# Reshaping a minibinder against a Paenibacillus Rieske protein

The target is a Rieske (2Fe-2S) protein from Paenibacillus, or possibly one domain of it. The site combines two stretches of β-strand, rich in aromatic and acidic side chains, with loops bearing basic and hydrophobic ones.

Target sequence: MKRYLVAKSSDLPEGGRKLADVNGVQIGLFRLGEDYYAWRNMCPHMAAPACRGEVCGTRLPSMVYEYDYGMEGQVLRCPWHGWEFDLRTGRHLVDANVKLIGYKVETEQDQIYVWAP

Starting minibinder, 92 residues: GTAEVKLIVSMKDGRPVINYLRVVEGKRRVSRPFNGAPLAVISLRAKLPKSSPLFQRLMRMLDEGESELTKEEFRELVRKNLEYAEEKRLNQ

Folding the sequences together gives this model.
Amino acid sequence: MKRYLVAKSSDLPEGGRKLADVNGVQIGLFRLGEDYYAWRNMCPHMAAPACRGEVCGTRLPSMVYEYDYGMEGQVLRCPWHGWEFDLRTGRHLVDANVKLIGYKVETEQDQIYVWAP
Amino acid sequence: GTAEVKLIVSMKDGRPVINYLRVVEGKRRVSRPFNGAPLAVISLRAKLPKSSPLFQRLMRMLDEGESELTKEEFRELVRKNLEYAEEKRLNQ
């Protein structure tokens, strides 16, 4: 495992993302508040570029005749088939056995690193 | 010294499982997802002594990807989260 510099915190605004090439693998780095998340840019369904999808919310479980929308800014929606992933955990919202490949993120001062082979 | 931790934890078959762990030591932050269970999650924040067995365990879990907490570790984190929340409230 090696540490790769992918961004400065000053270059990654709240709710923002940056795509980086880390040893031949494209990784999406996302900022949510004080937290950073790194996901491989590959949807497990059809290898779509998941990290180029919309960051949005989703419909929450609700009573019949209700429409609850939540998790705004916490859902990554794959651009090809609209699969929705919890951006904080990488898990598909409906089938938890389906997941994005995630990476350890380390920040030191204002530099953001991702750990990868 | 102390470090701050943030966890997102879910229950899987009655066992607490980490979905996300962030550790902050001064200006250094390390975090990773553990790809835990969806939606039914609890967020915990705590300050832990770096010498404590719980902190040392969390650092090993962060490095190795082990996600299951013991029930005692979970209870300790809940206790520390309550202390953290009260401290934040008094400092606002």

The structures and binding effects here are all model predictions, and experiments might tell a different story. Each variant is built from the best design so far, the incumbent, and compared with it. Mutations always refer to the binder. The first incumbent is the starting design, which the model cannot place on the target with confidence.

## 1. P33K+L39R

P33K+L39R is predicted to weaken binding. It adds positive charge in the binder's third strand and in a following loop. Neither design has a reliable pose, so no contact explains the loss, and the starting design stays.

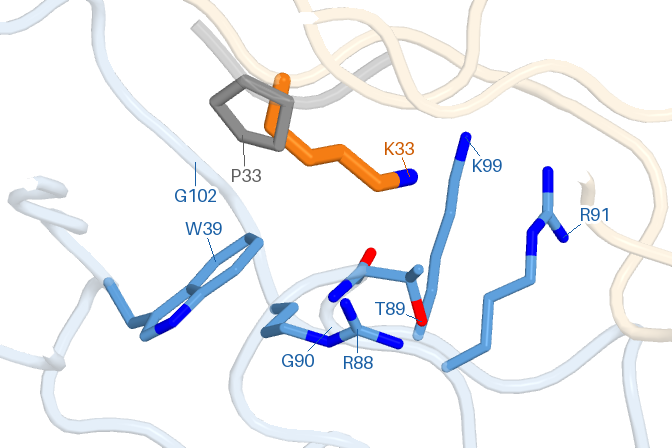
P33K near target W39, R91 and G102, with the old side chain gray, the new one orange and target residues blue. Dashes in these pictures mark polar contacts in a single prediction; the text follows the consensus of the predictions, so the two can differ.

## 2. Y20K+N35R

With Y20K+N35R in place, the binder is expected to underperform the incumbent. Long basic side chains replace an aromatic ring in the second strand and a small amide in a loop. Placement is still uncertain, so the cause is unclear, and the pair is dropped.

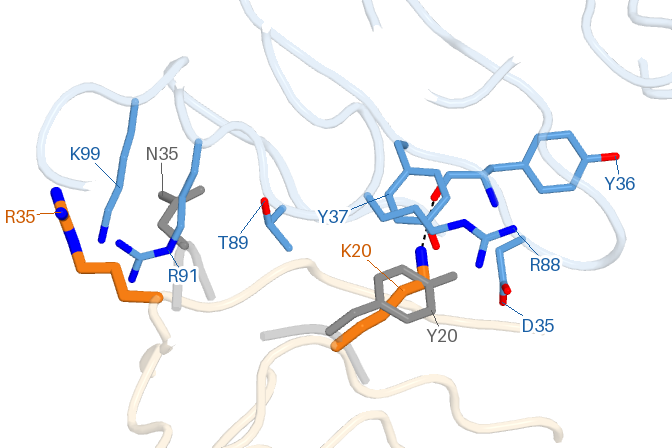
Y20K+N35R with target D35, Y37, R91 and K99.

## 3. Y20G+R22H+R28E+L62M

Incorporating Y20G+R22H+R28E+L62M reduces predicted affinity. The set removes a ring and an arginine from the second strand, reverses a charge in the third and alters the helix. Without a dependable pose I cannot separate these effects, and none is kept.

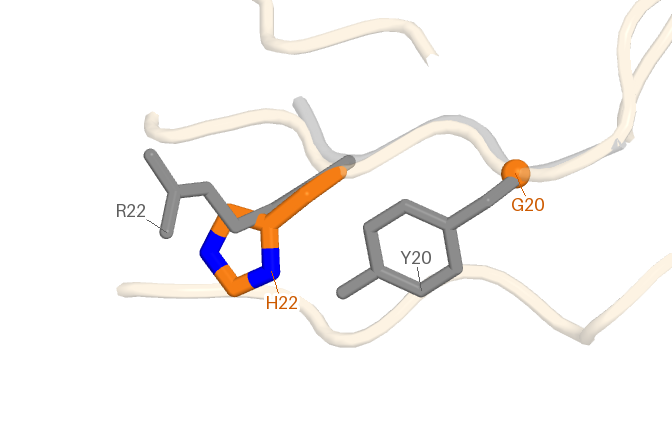
R22H and Y20G, with the old binder laid onto the new pose and no target residue close enough to draw.

## 4. N35D

The N35D variant is modelled as a stronger binder than the incumbent, and takes its place. A credible pose now appears, in which binder D35 forms a salt bridge with target K99 and a backbone hydrogen bond to target R91. In this background, a carboxylate beside the basic loop plausibly helps the binder settle into one position.

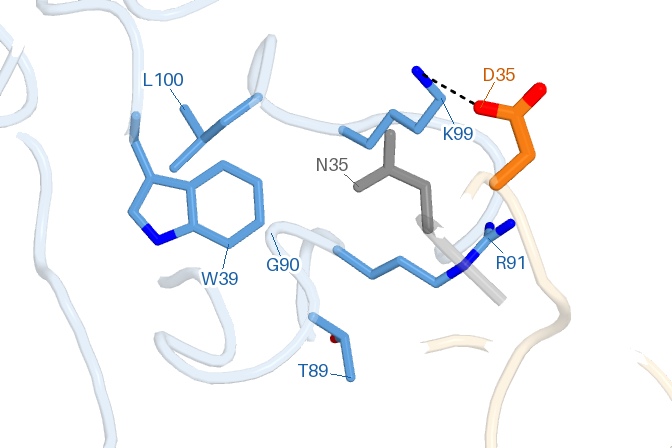
N35D with target T89, R91 and K99.

## 5. Y20H+R29A

Y20H+R29A outperforms the incumbent in the prediction and is carried forward. In the second strand, Y20 lies against target D35 and Y37 and hydrogen-bonds to D35; H20 keeps only the Y37 contact. In the third, A29 retains the main-chain hydrogen bond with target T107 but loses the arginine's packing there and its bond to the target E34 backbone.

Binder R22 also loses its salt bridge to target E34, and binder S31 its bond to the target Y36 backbone. These losses do not explain a gain, and neither mutation can be credited alone.

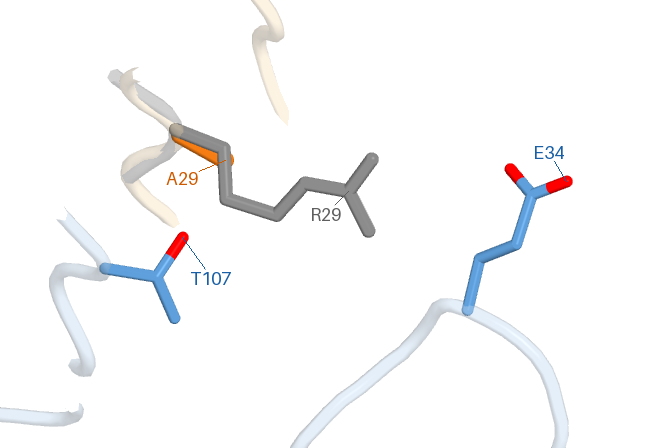
R29A with target E34 and T107.

## 6. V30Y+D35S+V41L+I42P

V30Y+D35S+V41L+I42P sharply weakens predicted binding, and the pose becomes unreliable. In the incumbent, V30 rests on target K104 and E106, binder D35 pairs with target K99, V41 grazes target R88, and I42 has no steady partner. A bulky ring at the interface, the lost salt bridge or a proline in the fourth strand could each contribute. The set is discarded.

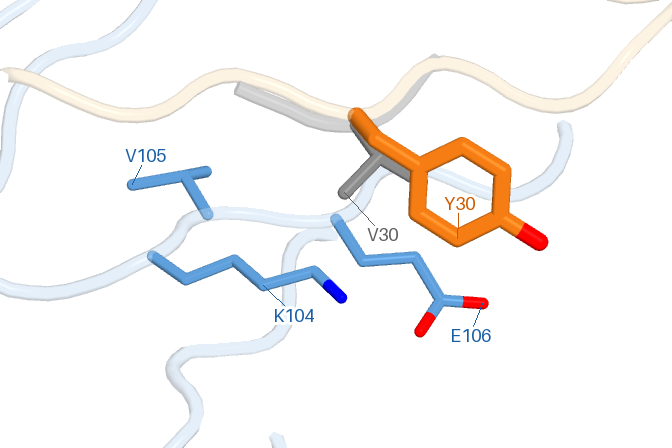
V30Y with target K104, V105 and E106.

## 7. A40L

With A40L in place, the binder appears about equal to the incumbent in the model. Neither side chain at this loop position touches the target consistently, so the extra hydrophobic surface presumably has nothing to bury against. A40 stays.

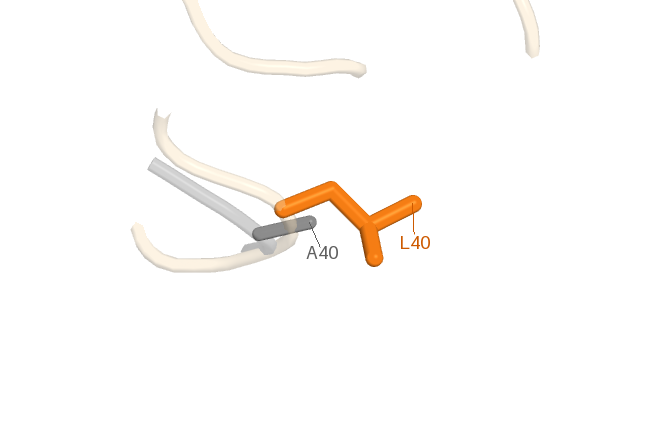
A40L, with no target residue close enough to draw.

## 8. P33N

Incorporating P33N greatly reduces predicted affinity. Binder P33, in the third strand, sits against target W39 and G102; with asparagine, the model no longer finds a convincing pose. Proline's rigid, nonpolar ring probably suits the tryptophan surface better than a flexible polar side chain does. P33 is retained.

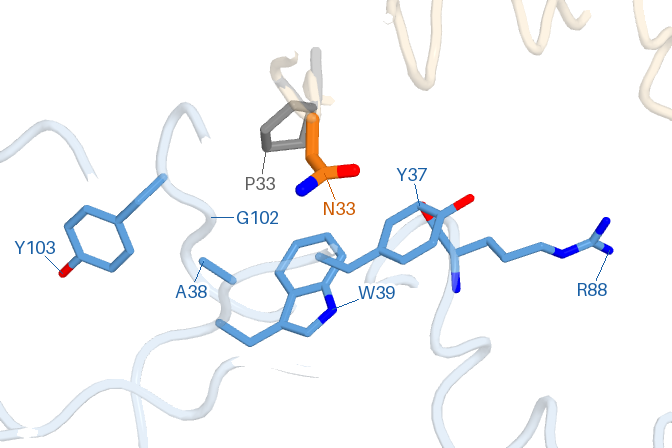
P33N with target W39, G102 and Y103.

## 9. R32G

The R32G variant is computed to be a weaker binder than the incumbent and is set aside. Binder R32 lies along target K104, whereas glycine only brushes Y103 and K104. Removing the side chain likely costs that packing, and glycine may also loosen the strand.

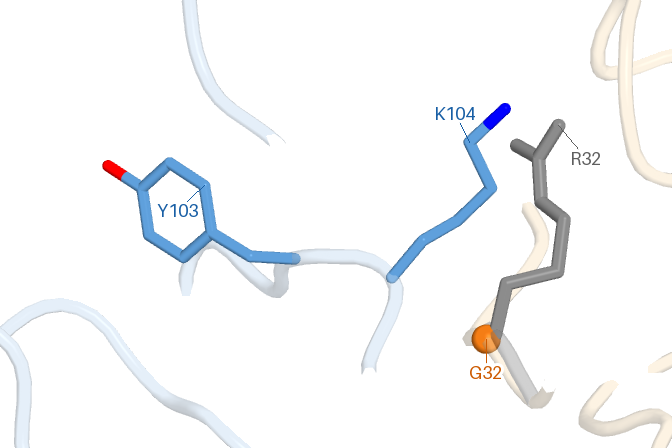
R32G with target Y103 and K104.

## 10. V30R+I42Y

V30R+I42Y falls short of the incumbent in the prediction. Binder V30 spans target K104 and E106, but R30 contacts only E106, and position 42 remains without a steady partner. Binder A29 gains a backbone hydrogen bond to target T107, while binder R32 comes close to the like charge of target K104. Poorer packing and crowded positive charge may be responsible, though neither mutation is isolated. Both are dropped.

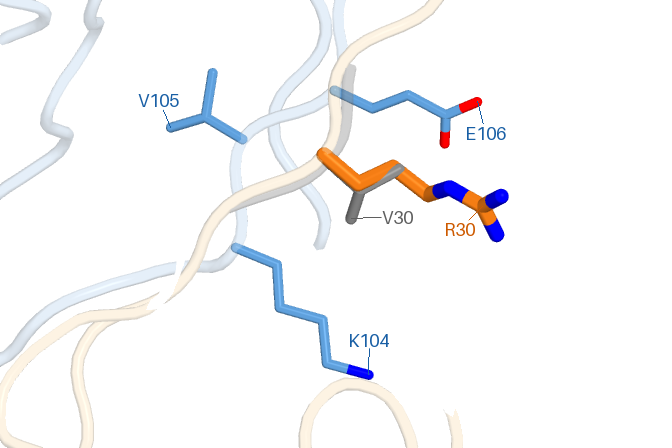
V30R with target K104, V105 and E106.

## 11. R28S

R28S is predicted to weaken binding severely. Binder R28, in the third strand, makes a salt bridge with target E106 and leans on E108; serine hardly reaches T107 and E108. Binder V30 loses its E106 contact too.

New hydrogen bonds involving the backbone, from binder A29 to target T107 and binder S31 to target Y36, do not compensate. This acidic patch seems to need a long, basic partner, and R28 stays.

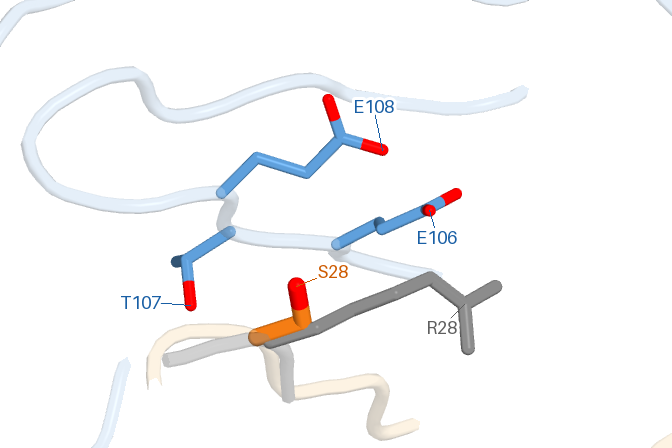
R28S with target E106, T107 and E108.

## 12. A29R+V30I

With A29R+V30I in place, the binder is expected to trail the incumbent. R29 keeps the main-chain bond with target T107, and also touches target E34 and hydrogen-bonds to its backbone. I30 meets target K104 and E106 as valine does. Binder R22 regains its bridge to target E34, while binder K27 loses its packing against target Q109.

The contacts give no clear explanation. The result echoes variant 5 in favoring A29, but again another mutation comes with it. The incumbent stands.

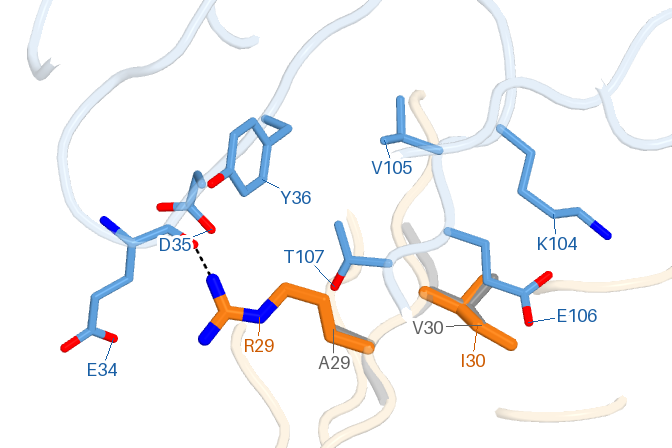
A29R+V30I with target E34, K104, E106 and T107.

## 13. K6F+A29R+R32Y+V41P

Incorporating K6F+A29R+R32Y+V41P lowers predicted affinity drastically and leaves no trustworthy pose. Binder K6, in the first strand, rests against target D35 and forms a salt bridge that phenylalanine cannot make. The other mutations alter residues meeting target T107, K104 and, lightly, R88. The lost bridge is a reasonable suspect, but blame cannot be assigned, and the set is rejected.

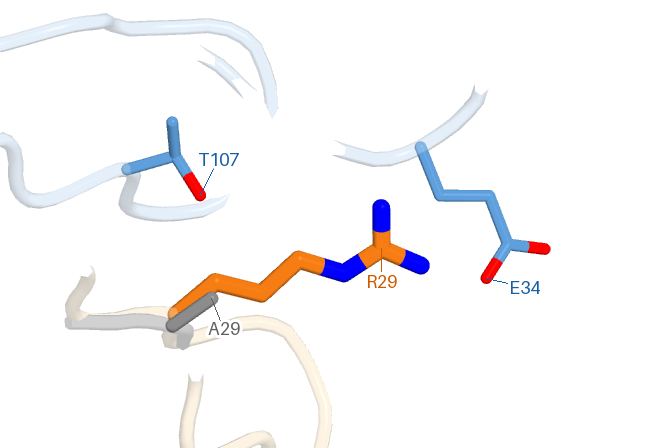
A29R with target E34 and T107.

## 14. R28K

The R28K variant is modelled as a weaker binder than the incumbent. Lysine contacts and forms salt bridges with both target E106 and E108, where arginine bridges only to E106, so the contacts alone do not explain the loss. Arginine's broad, flat guanidinium may fit this surface better. The penalty is smaller than with serine, suggesting that charge and reach supply part of what is needed. R28 remains.

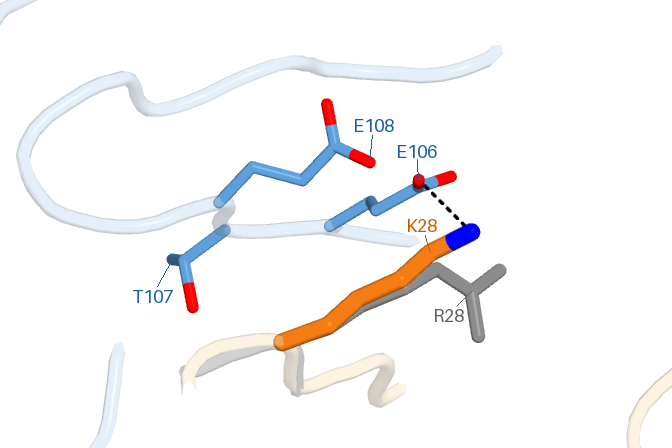
R28K with target E106, T107 and E108.

## 15. N19Y+I42V

N19Y+I42V ranks far below the incumbent in the prediction, with the pose no longer secure. Binder N19, in the second strand, nestles against target T89, while I42 has no lasting target contact. Tyrosine may be too large for the space beside T89, although an effect of V42 on the fold is not excluded. Neither is kept.

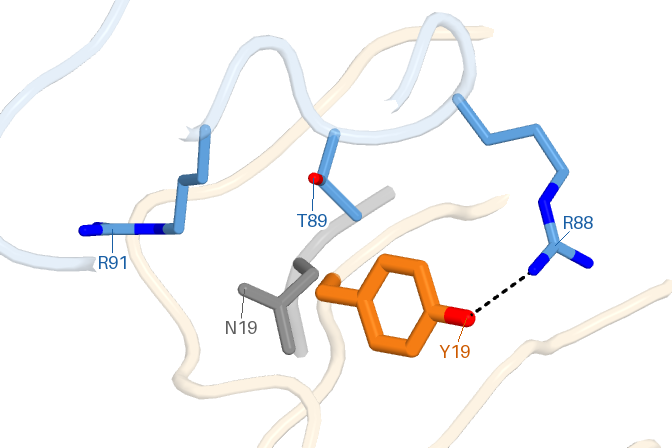
N19Y with target R88, T89 and R91.

## 16. P38G

P38G improves predicted binding and joins the incumbent. Binder P38 rests on target A96; glycine scarcely touches it, and neighboring binder L39 gains that contact. My reading is that removing the proline frees the loop to bring leucine onto this small hydrophobic surface.

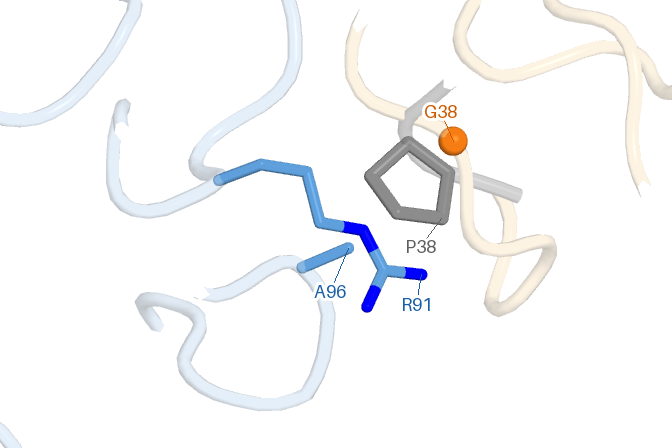
P38G with target R91 and A96.

## 17. R32Q+R57K

With R32Q+R57K in place, the binder is expected to roughly match the incumbent, which stays. Q32 lies against target K104 as arginine does, and helix position 57 has no steady target contact either way. Together with R32G, this suggests that position 32 needs a side chain long enough to pack, but not a positive charge.

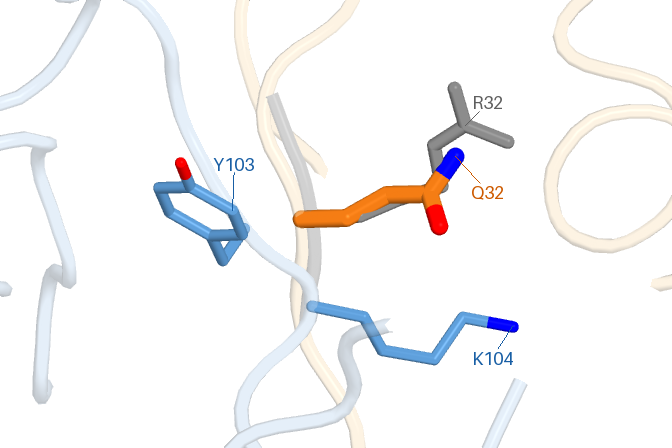
R32Q with target Y103 and K104.

## 18. R22K+R32Q+D35N+V41T

Incorporating R22K+R32Q+D35N+V41T boosts predicted affinity, and the set is carried forward. K22 keeps the arginine's salt bridge to target D35 and hydrogen bond to the target E34 backbone, with less packing. Q32 still meets target K104. Binder N35 hydrogen-bonds to target K99 in place of the salt bridge and loses its backbone bond to target R91. T41 grazes target R88 but no longer D86, and binder R45 loses a bridge to target E34.

The contacts do not account for the gain, and no mutation is isolated. The return to asparagine does suggest that the charge that helps in variant 4 is dispensable in this background.

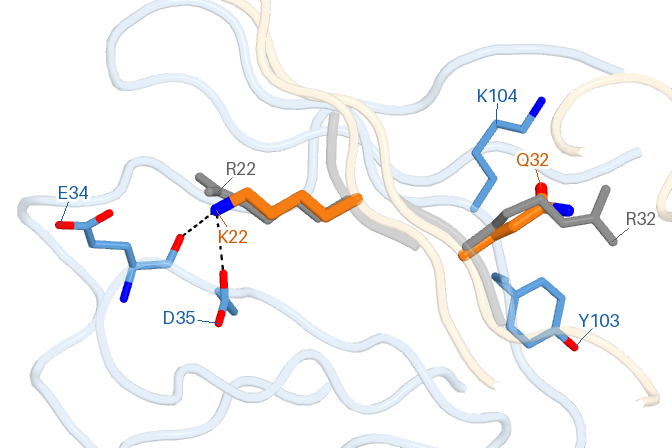
R22K and R32Q with target E34, D35, Y103 and K104.

## What the target wants from a binder

The best design is variant 18, which differs from the start by Y20H+R22K+R29A+R32Q+P38G+V41T. It is predicted to bind far better than the start, with a confidently modelled interface.

Final sequence: GTAEVKLIVSMKDGRPVINHLKVVEGKRAVSQPFNGAGLATISLRAKLPKSSPLFQRLMRMLDEGESELTKEEFRELVRKNLEYAEEKRLNQ

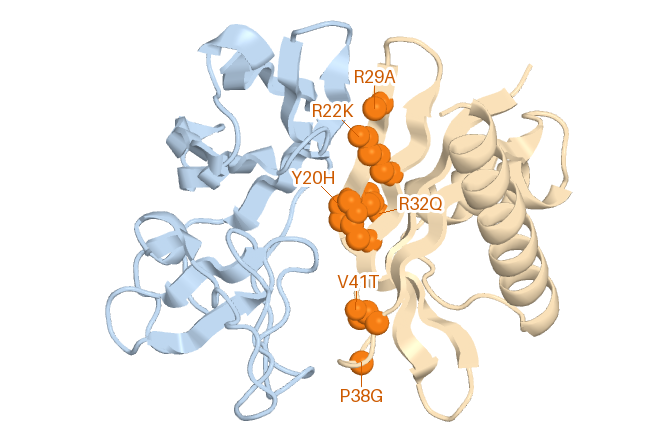
The final complex, with the target pale blue, the binder pale orange and side chains that differ from the start as orange spheres.

The predictions favor a binder that pairs strand to strand with the target, here through main-chain bonds from binder K27, A29 and S31 to target Q109, T107 and V105. Along that strand, the clearest preferences are arginine at 28 for target E106 and E108, and proline at 33 for target W39 and G102. Position 32 takes arginine or glutamine against target K104. Compact A29 and V30 also look favorable, though they are changed only in combinations.

Around this core, basic side chains at binder 6 and 22 meet target D35, H20 meets target Y37, and I8 and N19 meet target T89. The binder's loop offers aspartate or asparagine at 35 to target K99, depending on background, and backbone bonds from F34 and G36 to target R91. Glycine at 38 is favored, with L39 lying on target L93, V94 and A96.

The predictions argue against serine or even lysine at 28, asparagine at 33 and glycine at 32, and more tentatively against aromatic rings at 6, 19 and 30. Extra salt bridges do not guarantee better predicted binding, and the changes at 40 and 57, which make no steady target contact, show no benefit.